Designing a minibinder against a DUF1320 domain-containing protein

How can a small binder cover exposed tyrosine and leucine side chains while also accommodating the positive charges around them? That is the chemical problem posed by a largely helical surface on this DUF1320 domain-containing protein from Roseobacteraceae. All structures and binding effects here are computed predictions, not measurements.

The target sequence: MGRFVDIAGLIATFGEDELLQIAGTGDWNTPEGRSIDEAAIGRAIKYADSLVAGYVVARNPWIAQIADPADMPALLNGLAEDIVRYRLRNQAGVSGQMTETVEERYKAALHSLRDIASGKIDLTDPRDGGLLPVEAASDSVRISGGPLTAAPLAEAFLK

The starting binder, 63 residues long: SSSRIRAALAELGDDNAEVVLPFLDDVEESDDDDGESLEEQLLRFVRPFPNYIRNRIEDIFSQ

Folding the sequences together gives this model.
Amino acid sequence: MGRFVDIAGLIATFGEDELLQIAGTGDWNTPEGRSIDEAAIGRAIKYADSLVAGYVVARNPWIAQIADPADMPALLNGLAEDIVRYRLRNQAGVSGQMTETVEERYKAALHSLRDIASGKIDLTDPRDGGLLPVEAASDSVRISGGPLTAAPLAEAFLK
Amino acid sequence: SSSRIRAALAELGDDNAEVVLPFLDDVEESDDDDGESLEEQLLRFVRPFPNYIRNRIEDIFSQ
């Protein structure tokens, strides 16, 4: 299970046939005897996870607390998927030959990661829902709200 | 100093060290110079990595 990407996401994005081509195992003469090589994909996922984390965690330390791809910003899932695809095709040799499109998407993913690292692209923690703090609006001006609710953000989440 | 970093990473030879190589390629291909040194960029990149990676990089730049 990866942090930014997992096998289910790769299948949903690229399709099982591609994954069988670039990371398949079993009898090449009998397509029904082939299966997705989860160990090879797992190594590529670990590579992509480390690469993405290196770019993004310094400016976005909250990312280090997320372990499940479903809880990550969707942008990071997509970037990691492109990196995994590139890694798998690069490792597959002749049978997984690199295409210009795969290489272009990989380079674009690194460019996006650099923009995230520099702050040109801002990430929002999807677990917080992007809610604005209510505290500034409820300071001393709103009498009915009380002076110090323990978690004004939690009240916003109740809607 | 890029060649010395790449040689040190090759000596480590592990999965974490391998990931640093594409970052170095990306930095060298970029025209974007925010006044941040190669050392500063590398140390920021490896922050989520095990400390031995950071220690090795710091050692090279202190030579």

The binder meets the target mainly through its second helix, its third helix and the loop that follows. The starting design is the first to hold the place of best design so far.

1. Q: Evaluate asparagine in place of Glu18 with aspartate in place of Ser30: better binder, worse or equivalent? A: Worse, by prediction. The binder's Glu18 forms a salt bridge with target Arg87, whereas Asn18 only grazes target Tyr47. Asp30 turns a loop hydrogen bond to target Arg114 into a salt bridge. The trade may be a poor one, but the two effects cannot be separated.

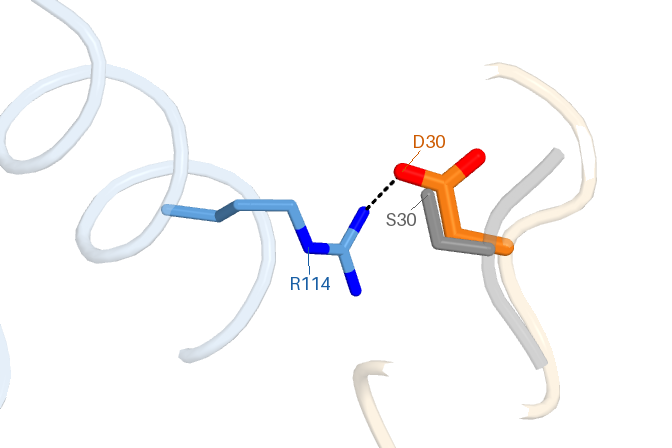
Aspartate in place of Ser30 beside target Arg114, with the old side chain gray, the new one orange and target residues blue. Here and below, any dashes link polar atoms that lie close in one sampled model; some don't hold up in repeat predictions, and the text doesn't count them.

2. Q: Compare the mutant carrying phenylalanine in place of Val19 and alanine in place of Leu43 with the best design so far: which should bind more tightly? A: The existing design, by a wide predicted margin. The mutant finds no reliable pose. Val19, on the second helix, rests against target Tyr47, Ser50 and Leu51, where a ring may not fit. Leu43 has no steady target contact, but shortening it could weaken the binder's fold.

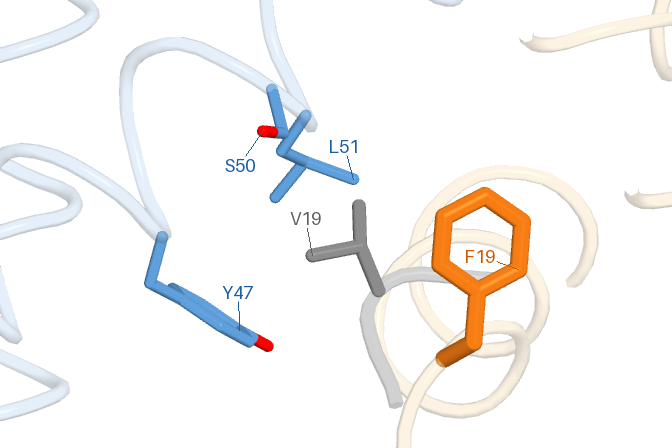
Phenylalanine in place of Val19, laid onto the earlier pose, with target Tyr47, Ser50 and Leu51.

3. Q: Could you tell me whether alanine in place of Val19 improves binding? A: Yes, predicted binding improves greatly, and this becomes the best design so far. Ala19 touches the same target residues, Tyr47, Ser50 and Leu51, but the pose shifts. The binder's Asp15 leaves target Lys46 to pair with Arg87 and lie against Arg43 and Tyr47. A lone methyl group probably lets the helix seat more comfortably than branched valine does.

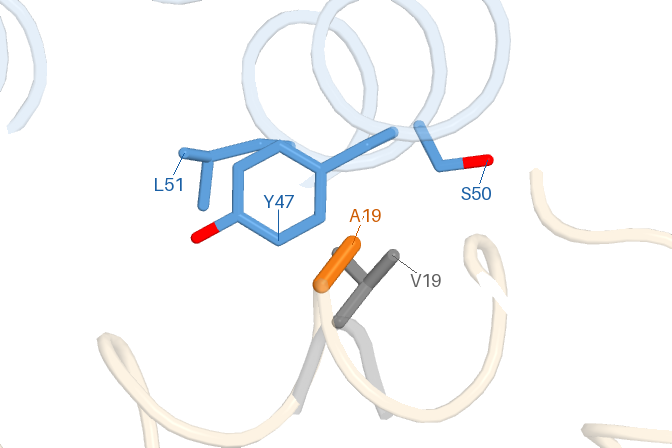
Alanine in place of Val19, with target Tyr47, Ser50 and Leu51.

4. Q: Could you say whether glutamate in place of Asp15 with tryptophan in place of Phe49 is favourable? A: No, it is predicted to be strongly unfavourable. Glu15 pairs with target Arg43 instead of Arg87 and leaves Tyr47. In the loop, Trp49 keeps phenylalanine's contact with target Ser50 and adds a hydrogen bond to its backbone, while the binder's Asn16 loses its own bond to Ser50. Either mutation could be responsible.

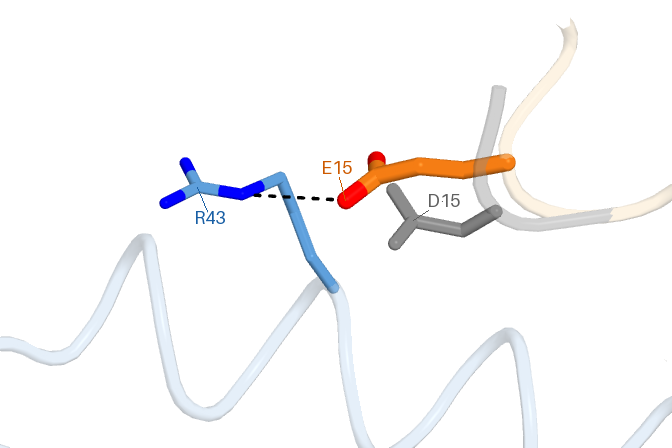
Glutamate in place of Asp15 near target Arg43, with the old binder laid onto the new pose.

5. Q: Evaluate arginine in place of Glu18 with isoleucine in place of Ala19: better, worse or equivalent? A: Far worse in the prediction, with no dependable pose. Arginine puts a positive charge where glutamate pairs with target Arg87. Isoleucine restores branched bulk against target Tyr47, Ser50 and Leu51, where trimming helped. Both are plausible liabilities.

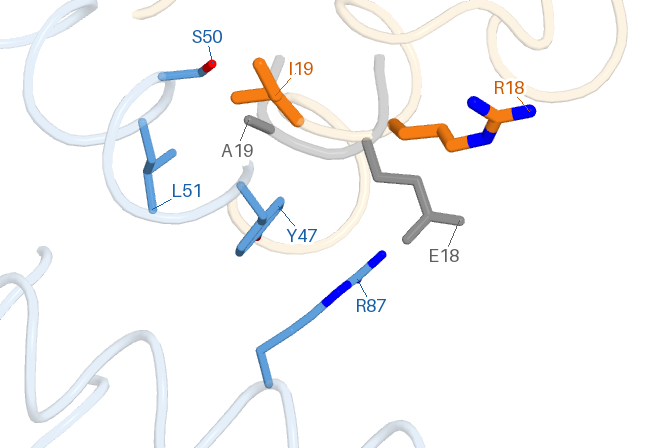
Isoleucine in place of Ala19 and arginine in place of Glu18, with target Tyr47, Ser50, Leu51 and Arg87.

6. Q: Which should bind more tightly, the mutant with only arginine in place of Glu18 or the best design so far? A: The prediction favors the existing design. Arg18 still leans on target Tyr47, but the salt bridge to Arg87 becomes a close approach of like charges. The loss is smaller than in the previous mutant, suggesting that isoleucine adds harm of its own there.

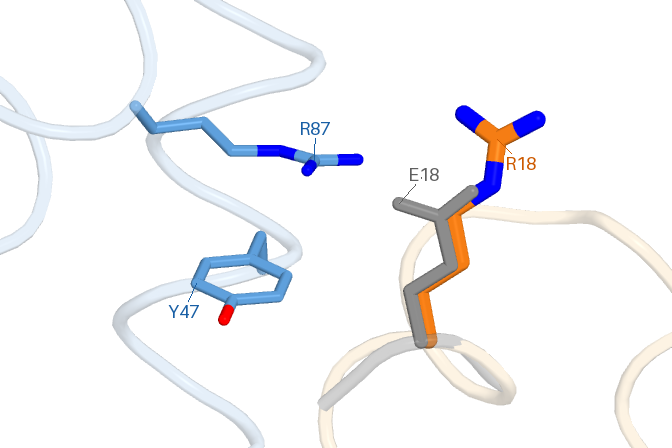
Arginine in place of Glu18, with target Tyr47 and Arg87.

7. Q: Does leucine in place of Glu18 with leucine in place of Arg44 improve binding? A: No, predicted binding is on a par, so neither is kept. Leu18 gives up the salt bridge to target Arg87 but stays against Tyr47. On the third helix, Leu44 touches target Ala58 just as arginine does. Nonpolar contact may suffice at both positions.

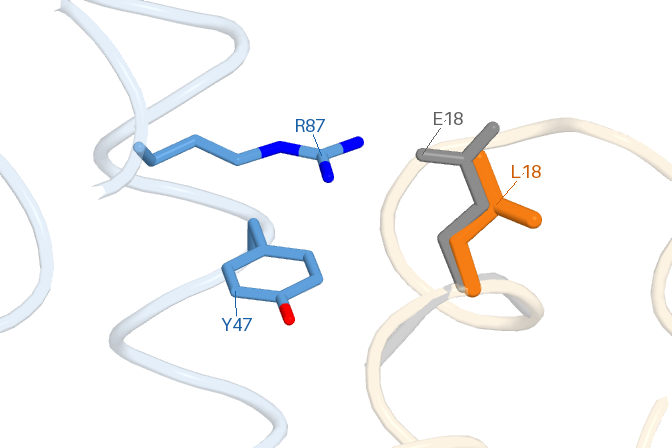
Leucine in place of Glu18, with target Tyr47 and Arg87 and the old binder laid onto the new pose.

8. Q: Is leucine in place of Asp15 a favourable change? A: No, it is strongly unfavourable by prediction. Aspartate lies against target Arg43 and Tyr47 and pairs with Arg87, while leucine sits by Lys46 and Ser50 in a shifted pose. The binder's Asp26 also loses its packing against target Arg114. This basic patch appears to want an acidic partner.

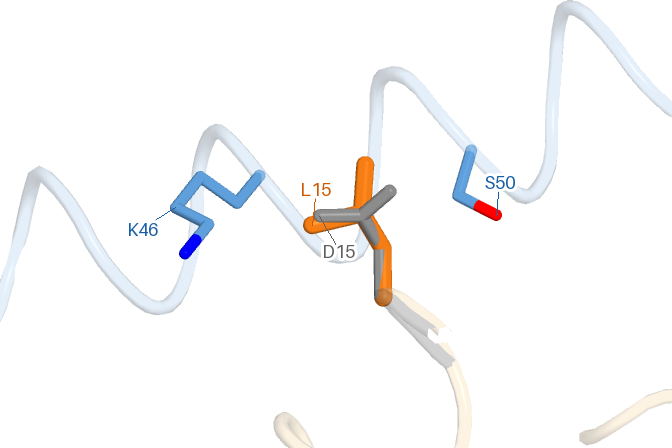
Leucine in place of Asp15, with target Lys46 and Ser50 and the old binder laid onto the new pose.

9. Q: Evaluate tyrosine in place of Phe45 with serine in place of Phe49: better, worse or equivalent? A: A far worse predicted binder, without a convincing pose. Phe45, on the third helix, covers target Gly54 and Tyr55, and Phe49 meets target Ser50. An added hydroxyl may be hard to bury, and serine removes a whole ring, but their shares of the loss are unknown.

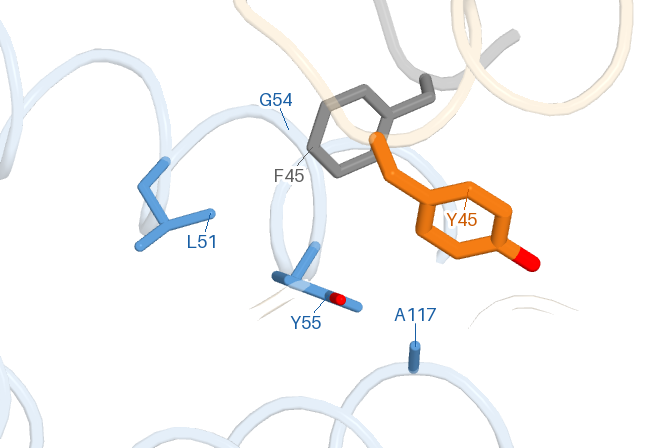
Tyrosine in place of Phe45, laid onto the earlier pose, with target Leu51, Gly54, Tyr55 and Ala117.

10. Q: Compare methionine in place of Glu18 with the best design so far: which should bind more tightly? A: Neither; they look equivalent in the model, and glutamate stays. Methionine loses the link to target Arg87 but keeps contact with Tyr47. As with leucine, a sizeable nonpolar side chain against the ring seems to make up for the salt bridge.

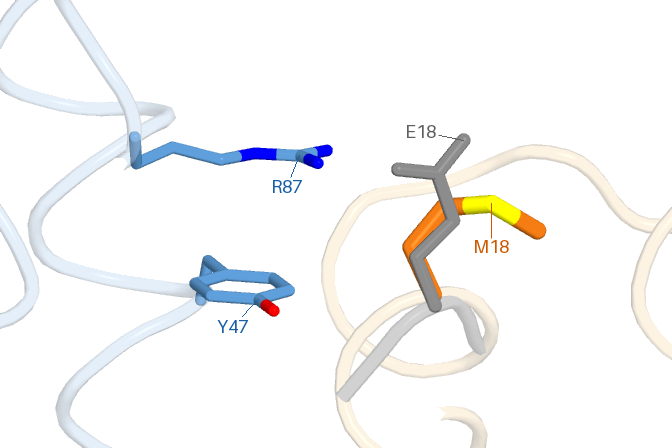
Methionine in place of Glu18, with target Tyr47 and Arg87.

11. Q: Could you tell me whether tyrosine in place of Pro48 improves binding? A: No, predicted binding declines. The loop proline nestles against target Ala53 and Val57. Tyrosine keeps Val57 and reaches Ala64 but leaves Ala53. Proline's compact ring and restricted backbone may suit this spot better than a longer reach.

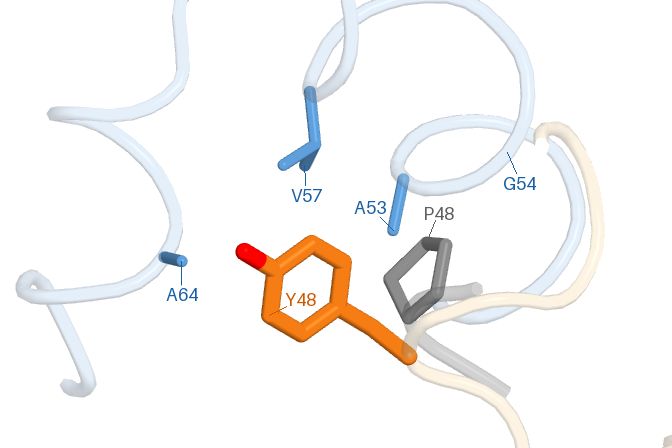
Tyrosine in place of Pro48, with target Ala53, Gly54, Val57 and Ala64.

12. Q: Could you say whether glutamine in place of Phe23 is favourable? A: No, it is predicted to be unfavourable. Phe23, on the second helix, presses against target Tyr55, which glutamine hardly reaches. A flexible polar amide is probably a poor substitute for contact between aromatic rings.

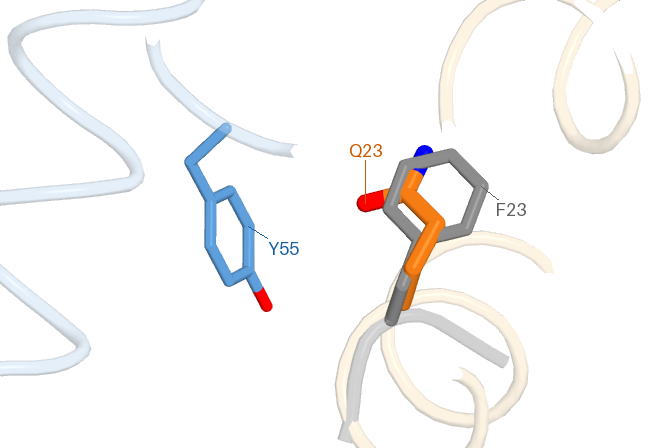
Glutamine in place of Phe23, with target Tyr55.

13. Q: Evaluate isoleucine in place of Pro48: better, worse or equivalent? A: Far worse, by prediction. No trustworthy pose emerges to replace the one with proline against target Ala53 and Val57. Hydrophobic character alone seems insufficient, which again points to proline's shape or its hold on the loop.

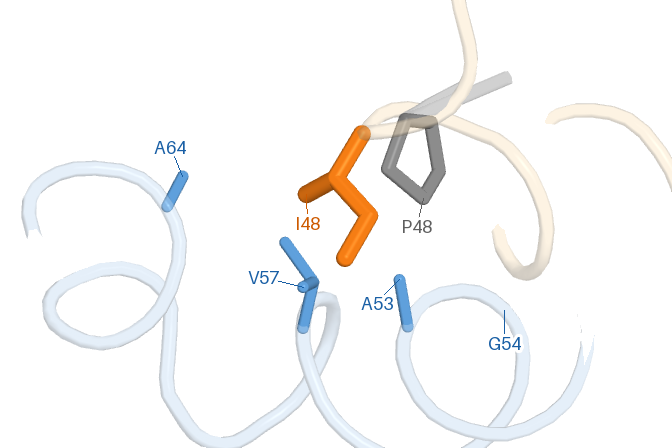
Isoleucine in place of Pro48, laid onto the earlier pose, with target Ala53, Gly54, Val57 and Ala64.

14. Q: Which should bind more tightly, the mutant with glutamate in place of Asp15 and aspartate in place of Pro22, or the best design so far? A: The mutant is predicted to, and it becomes the new best. Glu15 gives up the salt bridge to target Arg87 and lies along Arg43, Lys46 and Tyr47. Position 22, on the second helix, trades contact with target Leu51 and Leu110 for a hydrogen bond to Tyr47. The pose shifts: the binder's Phe45 reaches target Leu51, and Pro48 meets target Phe157 and forms a backbone hydrogen bond with Leu158. Neither mutation is tested alone, so the credit belongs to the pair.

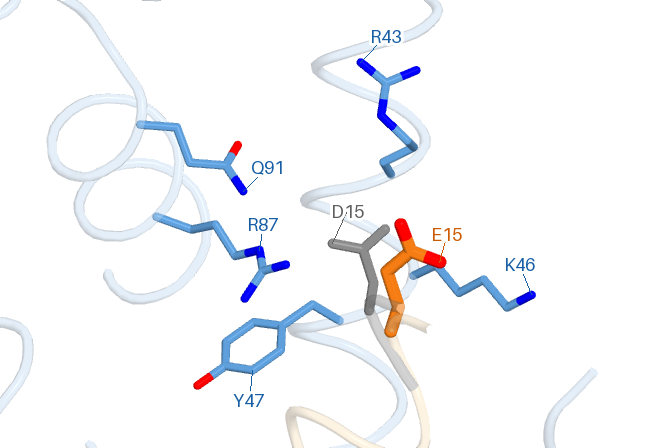
Glutamate in place of Asp15, with target Arg43, Lys46, Tyr47, Arg87 and Gln91.

15. Q: Does alanine in place of Asp26 improve binding? A: No, predicted binding is on a par, and aspartate stays. Asp26, on the second helix, hydrogen-bonds to target Tyr55 and pairs with Arg114, while alanine only brushes them. The contacts do not explain why losing these bonds costs so little.

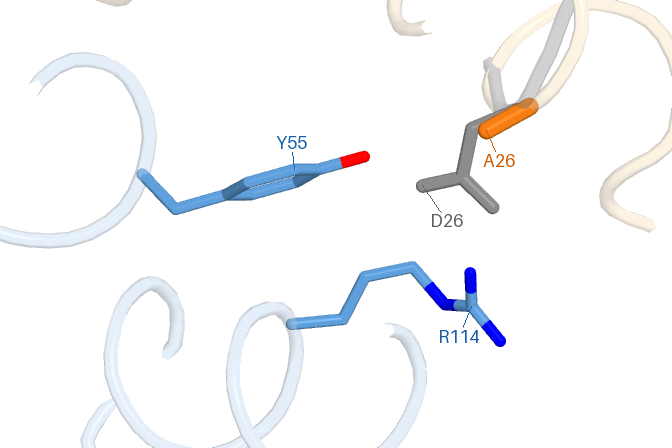
Alanine in place of Asp26, with target Tyr55 and Arg114.

16. Q: Is phenylalanine in place of Glu18 with asparagine in place of Phe45 favourable? A: No, it is strongly unfavourable in the prediction, which yields no settled pose. The mutant removes the acid facing target Arg87 and the ring covering target Leu51, Gly54 and Tyr55. Since position 18 tolerates other nonpolar residues, Asn45 is the likelier cause, though this is unproven.

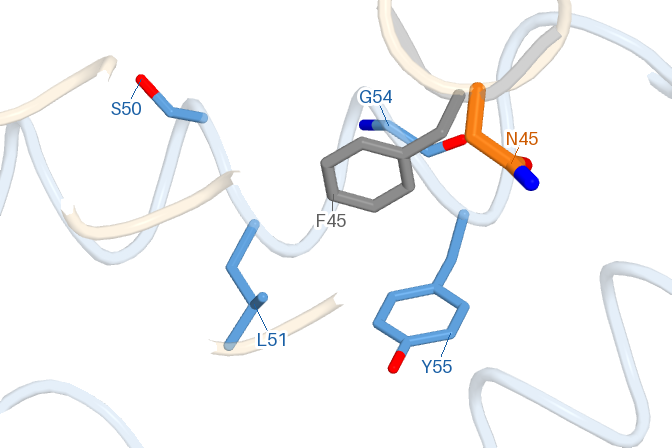
Asparagine in place of Phe45, laid onto the earlier pose, with target Ser50, Leu51, Gly54 and Tyr55.

17. Q: Evaluate isoleucine in place of Arg47: better, worse or equivalent? A: Equivalent, by prediction, so it is not kept. The binder's Arg47, on the third helix, has no lasting target contact, and isoleucine only skims target Ala58. The position seems too peripheral to matter much.

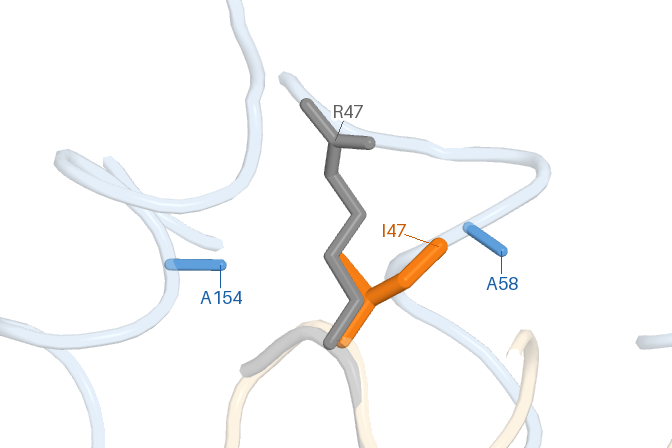
Isoleucine in place of Arg47, with target Ala58 and Ala154.

18. Q: Compare serine in place of Phe45 with the best design so far: which should bind more tightly? A: The existing design, by a large predicted margin. Serine keeps contact with target Gly54 but loses Leu51 and Tyr55. The pose shifts, and the binder's loop loses contacts with target Phe157 and Leu158. The ring probably both covers nonpolar surface and positions that loop.

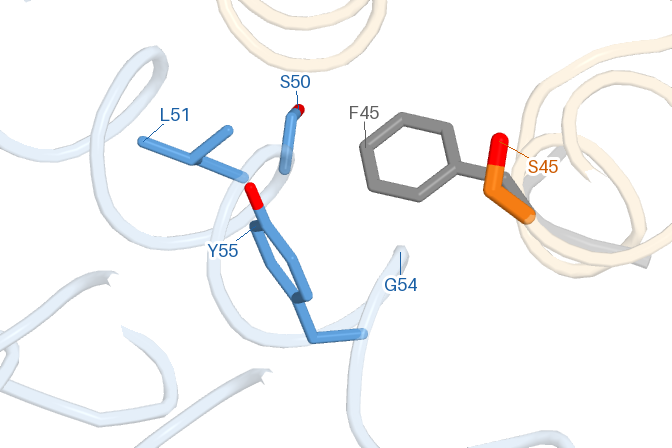
Serine in place of Phe45, with target Ser50, Leu51, Gly54 and Tyr55.

The best design overall is mutant 14, predicted to bind far better than the start. It carries alanine in place of Val19, glutamate in place of Asp15 and aspartate in place of Pro22.

Its sequence: SSSRIRAALAELGDENAEAVLDFLDDVEESDDDDGESLEEQLLRFVRPFPNYIRNRIEDIFSQ

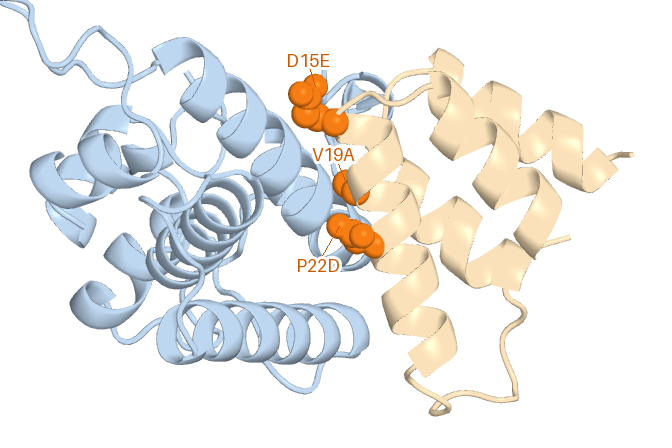
The whole final complex, with the target pale blue, the binder pale orange and side chains that differ from the start as orange spheres.

What does this target want from a binder? The predictions favor a small side chain at binder position 19, against target Tyr47, Ser50 and Leu51. They favor phenylalanine at 45 over target Leu51, Gly54 and Tyr55, phenylalanine at 23 against Tyr55, and proline at 48 beside target Ala53 and Val57. Position 15 does best with an acid facing the target's basic patch, with glutamate succeeding in company with Asp22, which bonds to target Tyr47. Position 18 accepts glutamate, leucine or methionine, while 26, 44 and 47 tolerate the substitutions tried.

The predictions argue against bulk at 19, leucine at 15, positive charge at 18, polar replacements for the rings at 23 and 45, and replacing Pro48. Phe49 is safest left alone, although it is only ever changed alongside another residue.